# Designing a minibinder against CHCHD7

The binder covered a largely helical surface of coiled-coil-helix-coiled-coil-helix domain-containing protein 7 (CHCHD7) from Laurasiatheria, together with adjoining loops and the target's N-terminal segment. All structures and outcomes here were computed predictions, with nothing measured.

Target sequence: MPMVARRLRDPDINPCLSESDASTRCMDENNYDRERCSTYFLKYKNCRKFWNSIMVQRRQNGVTPSMPTAAERDEILGSMGKMPY

Starting binder, 92 residues: DVEELVEELEREVLKLQDLIIDLLLADDEKEFEKKFKKFEKIVEIALELIKILEKDPDGLDPWVREFIEKVKEEIKKGEKSVFFAFIRKRKQ

Predicted starting complex, target first:
Amino acid sequence: MPMVARRLRDPDINPCLSESDASTRCMDENNYDRERCSTYFLKYKNCRKFWNSIMVQRRQNGVTPSMPTAAERDEILGSMGKMPY
Amino acid sequence: DVEELVEELEREVLKLQDLIIDLLLADDEKEFEKKFKKFEKIVEIALELIKILEKDPDGLDPWVREFIEKVKEEIKKGEKSVFFAFIRKRKQ
């Protein structure tokens, strides 16, 4: 029933939505000049790299879901003291 | 069966989103060509899944039809980003 908002924009499945949106916005605002937007692209990749590493660790430990939900990610980031990406 | 196709389409579109960023960051022609072939293949698979789903549009729940339209938008956005970032700047 409440399924539509979950698919492509579901934060529990896609951890890096805000970084993806920032990258898209930069391209739209800069006439697709990718060199002006590389910092945003790198932040997205670093976000994906970090959460993929957490997902691999959780999978190895038998934790489900292996990709942490949005709430779980907030807890992990809160425990770190510094933003890892 | 419809749910399986939607799940497969969702997975392909999420791969597409990630791959677009890899393409935009590519500095090596060989790496770009390799990833662009993957991009083309993913788009082809996604469009084929959409065609299968749309063969019986009256049998689709409204949320599936809305999801398909959002997927089409994401594919078009991705193709535009790659096209404008690379193809228009090649000739100087």

The first and third helices of the binder faced the target. Each variant was built on, and compared with, the best design so far, called the template. Residues belong to the binder unless marked as the target's. Because changes came in groups, their individual effects could only be inferred.

1. The first variant changed Glu10 to Gln, Asp18 to Glu, Val71 to Glu and Phe84 to Ser. Glu10 had formed a salt bridge with target Arg7, and Phe84 had rested on target Tyr32. Were these changes adopted, the target would be held much more weakly, according to the prediction. No reliable pose emerged, so the cause remained open.

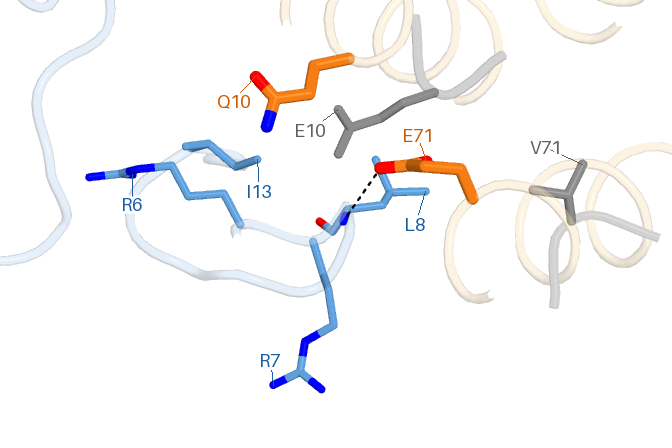
Glu10 to Gln and Val71 to Glu near target Arg7 and Leu8, with old side chains gray, new ones orange and target residues blue. Only one of the repeated predictions is pictured each time, with dashes for its possible hydrogen bonds; the description keeps to bonds found in a majority of the models.

2. Gln17 to Asp, Phe67 to Ile and Phe84 to Lys replaced residues that had grazed target Asn14, packed on target Leu8 and packed on target Tyr32, respectively. For predicted binding, the set was about neutral, and the template stayed. In a shifted pose, Asp17 paired with target Arg9 while Glu10 lost target Arg7, perhaps an even exchange of salt bridges.

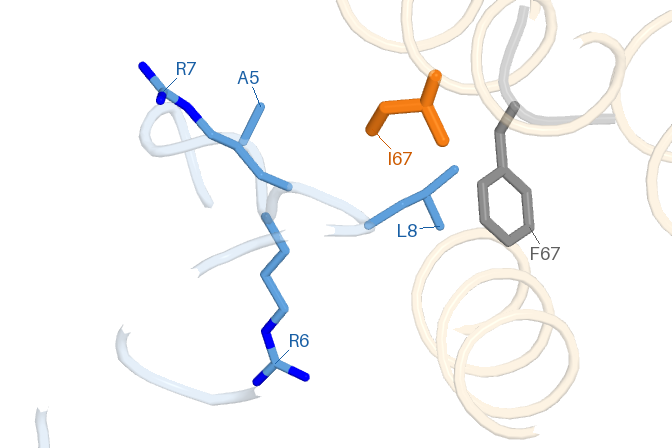
Phe67 to Ile beside target Arg6, Arg7 and Leu8.

3. Asp27 to Phe, Phe84 to His and Ala85 to Leu altered residues lying against target Tyr32 and Arg34. Relative to the template, the variant was computed to be worse. Its placement was too uncertain to show why.

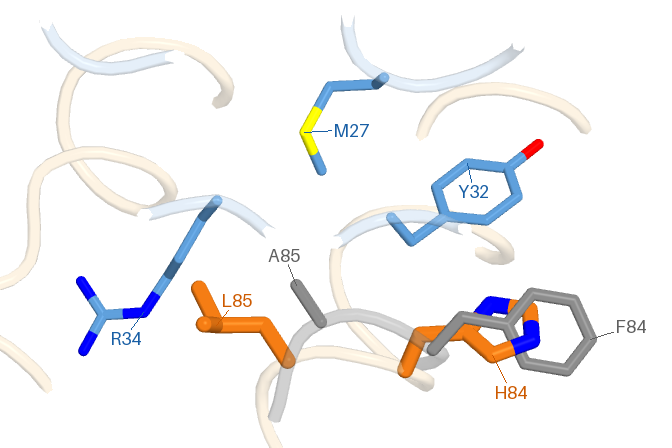
Ala85 to Leu and Phe84 to His, overlaid on the template's pose near target Met27, Tyr32 and Arg34.

4. Glu10 to Arg, Asp18 to Leu, Glu74 to Ala and Phe86 to His involved the partners of target Arg7 (Glu10) and Arg34 (Phe86). With these changes, the predicted hold on the target was far weaker. No dependable pose was found, although Arg10 might have been repelled by the arginine-rich N-terminal segment.

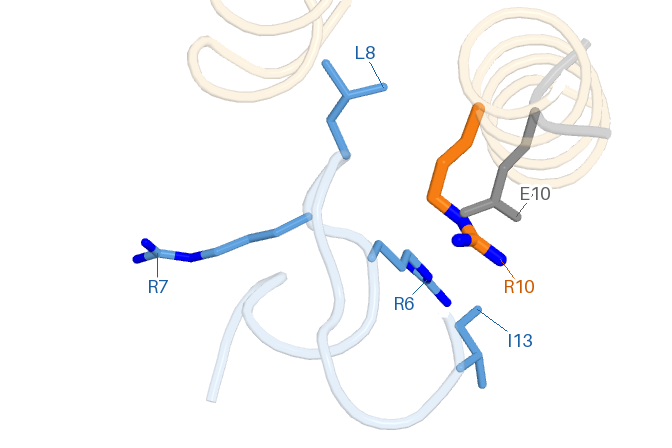
Glu10 to Arg near target Arg6, Arg7 and Leu8.

5. Glu7 to Met, Glu10 to Val, Glu74 to His and Ser81 to Ile removed three acids near target Arg7 and Leu8, and a serine touching target Tyr32. For modelled binding, this was highly beneficial, and the variant became the template. Met7 packed on target Arg7, and Ile81 reached target Met27 as well as Tyr32. The added nonpolar contact plausibly outweighed the loss of Glu10's salt bridge.

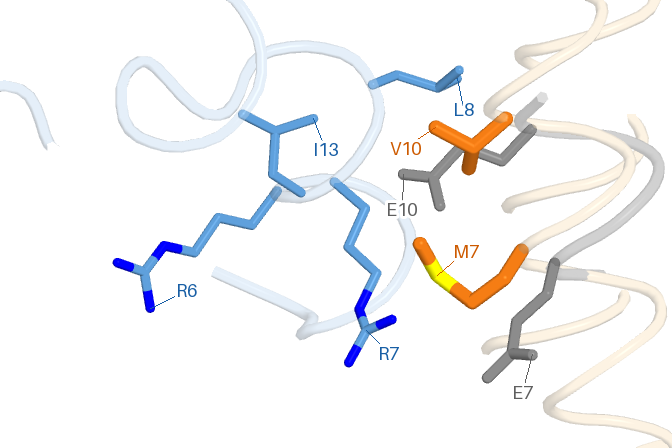
Glu10 to Val and Glu7 to Met beside target Arg7 and Leu8.

6. Leu25 to Val, Phe67 to Trp and Ala85 to Arg came next. Leu25 had packed on target Phe41 and Leu42, and Phe67 on target Val4 and Leu8. The variant was predicted to be far worse than the template. The pose moved, Val25 no longer reached target Leu42, and Arg85 lay close to target Arg34. Lost packing and charge repulsion may both have contributed.

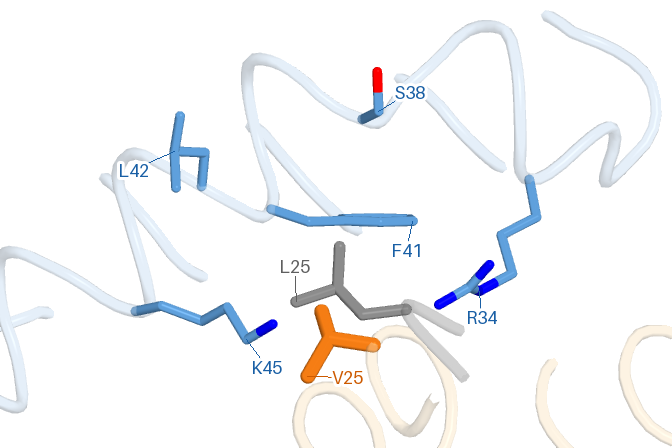
Leu25 to Val near target Phe41, Leu42 and Lys45.

7. This variant combined Leu14 to Asn, Gln17 to Asp, Ala26 to Thr and Val71 to Ala. The old residues had touched target Asn14, Ser20, Arg34 and Leu8, respectively. Once these changes were made, the target was predicted to be held more tightly, and all four were carried forward. Asn14 hydrogen-bonded to the backbone of target Leu8, while Asp17 kept a hydrogen bond to target Ser20 and added a salt bridge to target Arg9. Short polar side chains seemed to suit the exposed backbone and positive charge here, although Asp17 had also appeared in the neutral second variant.

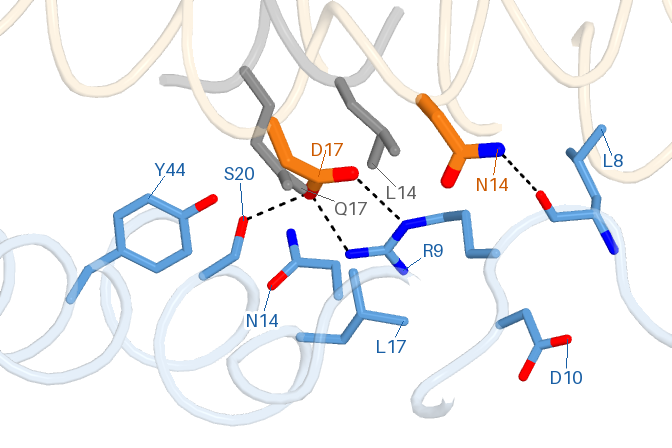
Gln17 to Asp and Leu14 to Asn near target Leu8, Arg9, Asn14 and Ser20.

8. Leu24 to Tyr was combined with Asp27 to Ala, Phe84 to Glu and Lys89 to Asn. Leu24 had sat among target Met27, Arg34 and Phe41, and Asp27 had paired with that arginine. The predicted effect on binding was strongly detrimental. Tyr24 kept the leucine's contacts, but salt bridges from Asp27 to target Arg34 and from Lys77 to target Asp21 disappeared, which may explain the decline.

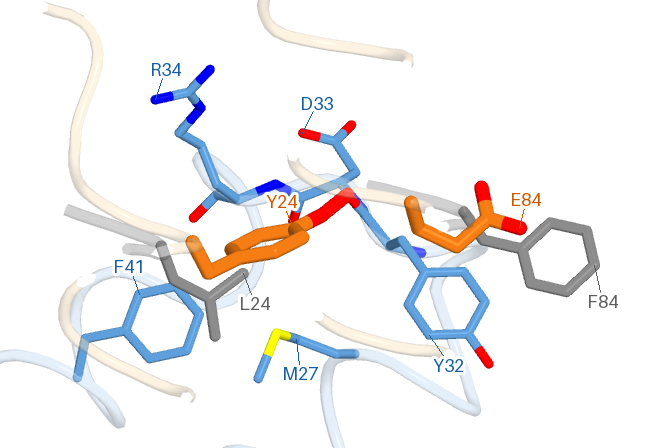
Leu24 to Tyr and Phe84 to Glu near target Met27, Tyr32, Arg34 and Phe41.

9. Val13 to Phe, Asp18 to Leu, Ile21 to Thr and Asp22 to Tyr all lay on the first helix. Asp18 and Asp22 had paired with target Arg48 and Lys45, and Ile21 had packed on target Phe41, Tyr44 and Lys45. Against the template, the computed result was worse. Both salt bridges vanished and Thr21 lost target Phe41, suggesting that this patch favored a nonpolar center with acidic edges.

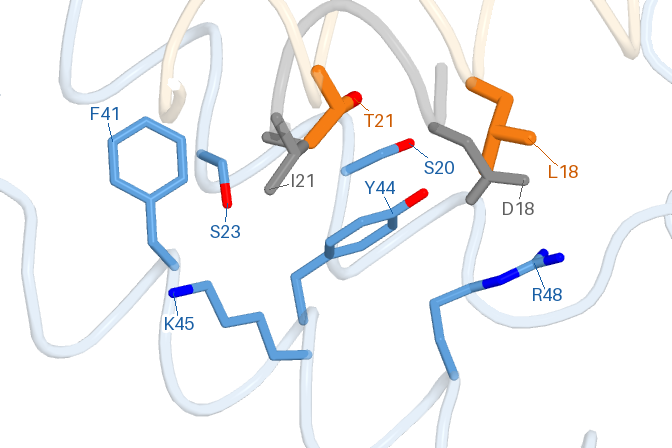
Ile21 to Thr and Asp18 to Leu near target Phe41, Tyr44, Lys45 and Arg48.

10. The changes were Glu3 to Asp, Leu24 to Phe, Trp63 to Tyr and Phe84 to Lys. Glu3 and Trp63 had touched target Met3, Leu24 the patch around target Phe41, and Phe84 target Tyr32. If adopted, they would be expected to loosen the hold on the target. Phe24 additionally reached target Tyr32, but Ile21 lost target Phe41 and Lys45, as though the larger ring had displaced its neighbors.

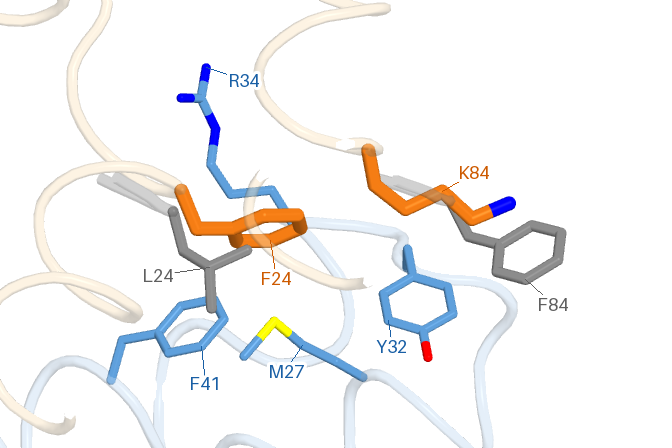
Leu24 to Phe and Phe84 to Lys near target Met27, Tyr32, Arg34 and Phe41.

11. Asp18 to Met, Ile21 to Val and Phe67 to Leu replaced two partners of target Tyr44 and a ring lying along target Ala5 to Leu8. For predicted binding, the combination was very detrimental. Met18 lost the hydrogen bond to target Tyr44 and the salt bridge to target Arg48, Val21 missed target Lys45, and Leu67 retained only target Leu8. The losses on the first helix were a plausible cause.

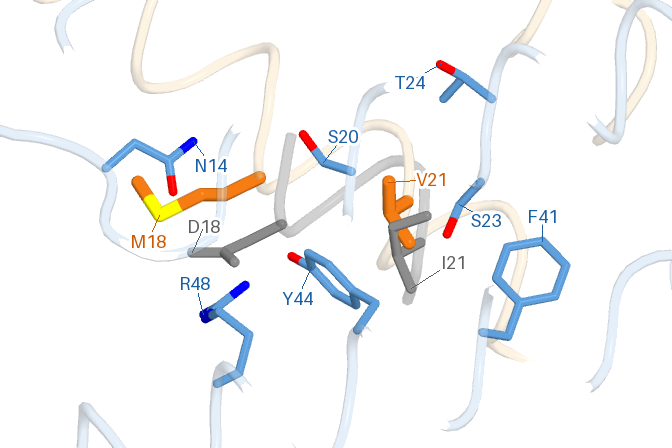
Ile21 to Val and Asp18 to Met near target Ser20, Phe41, Tyr44 and Arg48.

12. Glu66 to Arg, Phe67 to Leu and Lys80 to Arg lay on the third helix. Glu66 had made no steady contact, Phe67 had lined the target's N-terminal segment, and Lys80 had hydrogen-bonded to target Tyr32. The variant was modelled as better than the template and replaced it. Arg80 packed on target Tyr32 and formed a salt bridge with target Asp28, probably helped by its long, flat-ended side chain. Leu67 only brushed target Leu8, so the ring appeared dispensable and was unlikely to explain the preceding decline alone.

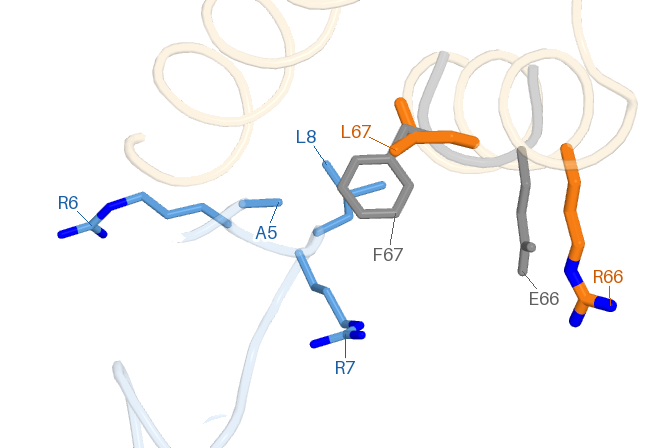
Phe67 to Leu and Glu66 to Arg near target Arg6, Arg7 and Leu8.

13. Val13 to Ala, Leu24 to Phe and Leu25 to Asp altered a contact with target Leu8 and both leucines on target Phe41. With this set in place, a much weaker hold was predicted. Asp25 paired with target Lys45 but lost target Leu42, and Phe24 lacked the backbone hydrogen bond to target Arg34. A salt bridge was probably poor compensation for placing charge on a nonpolar patch.

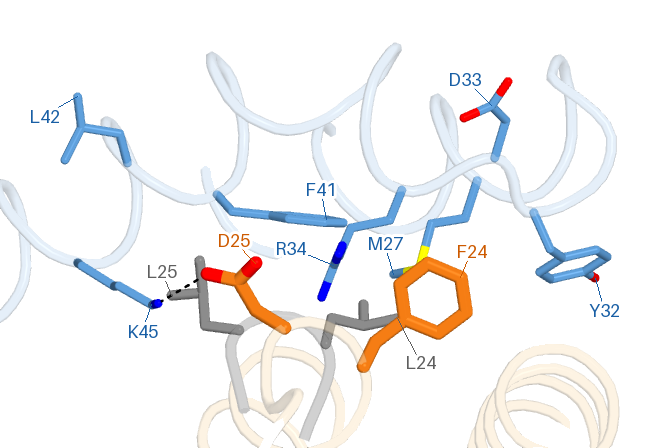
Leu24 to Phe and Leu25 to Asp near target Arg34, Phe41, Leu42 and Lys45.

14. Asn14 to His, Leu23 to Val, Leu24 to Lys and Phe84 to Arg followed. Asn14 had hydrogen-bonded to the backbone of target Arg7 and Arg9, and Leu24 had packed on target Met27, Arg34 and Phe41. For computed binding, these were severely detrimental. No credible pose remained, though a lysine would be expected to fit badly among Leu24's former partners.

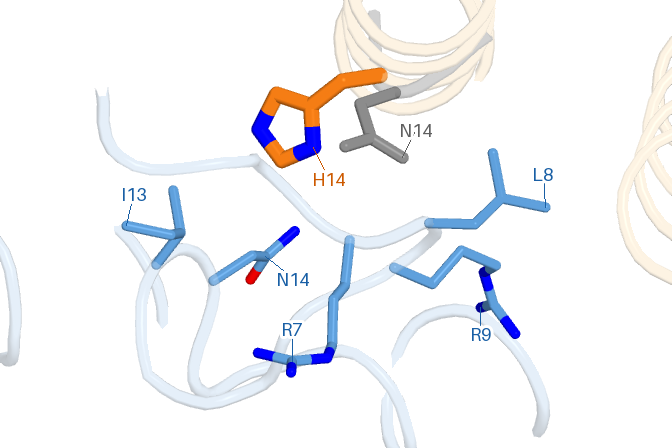
Asn14 to His, overlaid on the template's pose near target Arg7, Leu8 and Arg9.

15. This variant changed Asn14 to Arg, Ile21 to Tyr, Lys70 to Leu and Ile81 to Met. Asn14 had bonded to the target's backbone, Ile21 had packed around target Phe41, and Ile81 on target Thr24, Met27 and Tyr32. It was predicted to fall far below the template. The pose shifted, Arg14 approached target Arg7, Tyr21 reached target Ser20, and Asp17 lost target Arg9. Repulsion and extra bulk were likely contributors.

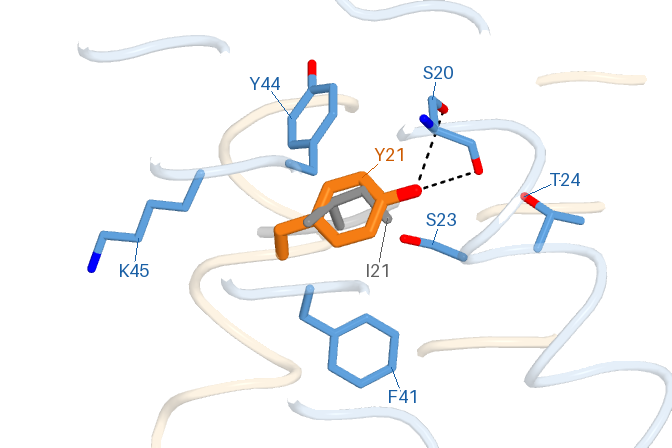
Ile21 to Tyr near target Ser20, Ser23, Phe41 and Tyr44.

16. Leu24 to Val, Asp27 to Glu, Leu67 to Glu and Lys77 to Pro affected contacts with target Met27, Arg34, Leu8 and Asp21, respectively. Were they adopted, the modelled grip on the target would weaken. Glu27 preserved its salt bridge, but Val24 lost target Met27, and positions 77 and 80 lost their salt bridges. Proline may also have distorted the third helix.

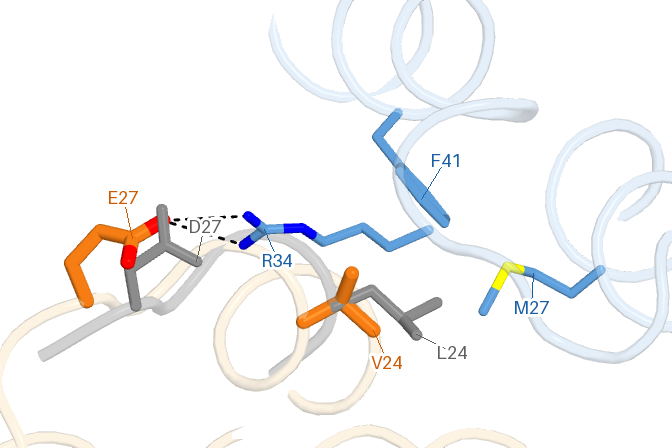
Leu24 to Val and Asp27 to Glu near target Met27, Arg34 and Phe41.

17. Asn14 to Glu, Ile20 to His, Ile21 to Tyr and Phe84 to Trp replaced residues touching the target's N-terminal backbone and its Thr24, Phe41 and Tyr32, respectively. The predicted consequence for binding was highly detrimental. Without a trustworthy pose, no single cause could be assigned.

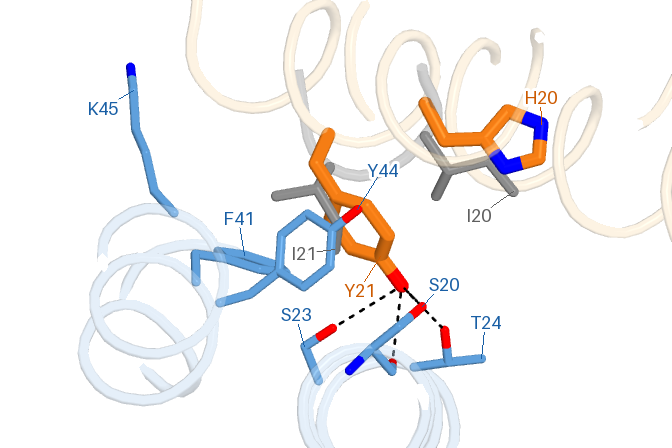
Ile21 to Tyr and Ile20 to His near target Ser20, Thr24, Phe41 and Tyr44.

The best design was variant 12, which also carried the changes of variants 5 and 7. Its interface was modelled with confidence, and it was predicted to bind far better than the starting binder.

Final sequence: DVEELVMELVREVNKLDDLIIDLLLTDDEKEFEKKFKKFEKIVEIALELIKILEKDPDGLDPWVRRLIEKAKEHIKKGERIVFFAFIRKRKQ

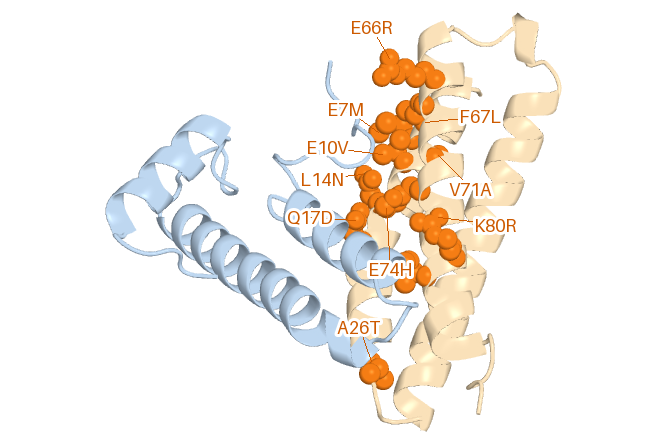
The final complex, with the target pale blue, the binder pale orange and side chains differing from the start shown as orange spheres.

The predictions favored an aliphatic core of Ile21, Leu24 and Leu25 around target Phe41, with Ile81 on target Met27 and Tyr32. Around it, they favored complementary charges: Asp17, Asp18, Asp22 and Asp27 facing target Arg9, Arg48, Lys45 and Arg34, and Lys77 and Arg80 facing target Asp21 and Asp28. Along the target's N-terminal segment, the preferred design used Asn14 for backbone hydrogen bonds and Met7, Val10 and Val13 for packing. It needed no ring at position 67.

Although no change was tested alone, the predictions argued against smaller, aromatic or charged replacements in the core, against replacing Asp18 or Asn14, against proline within the third helix, and against new positive charge directly beside target Arg7 or Arg34.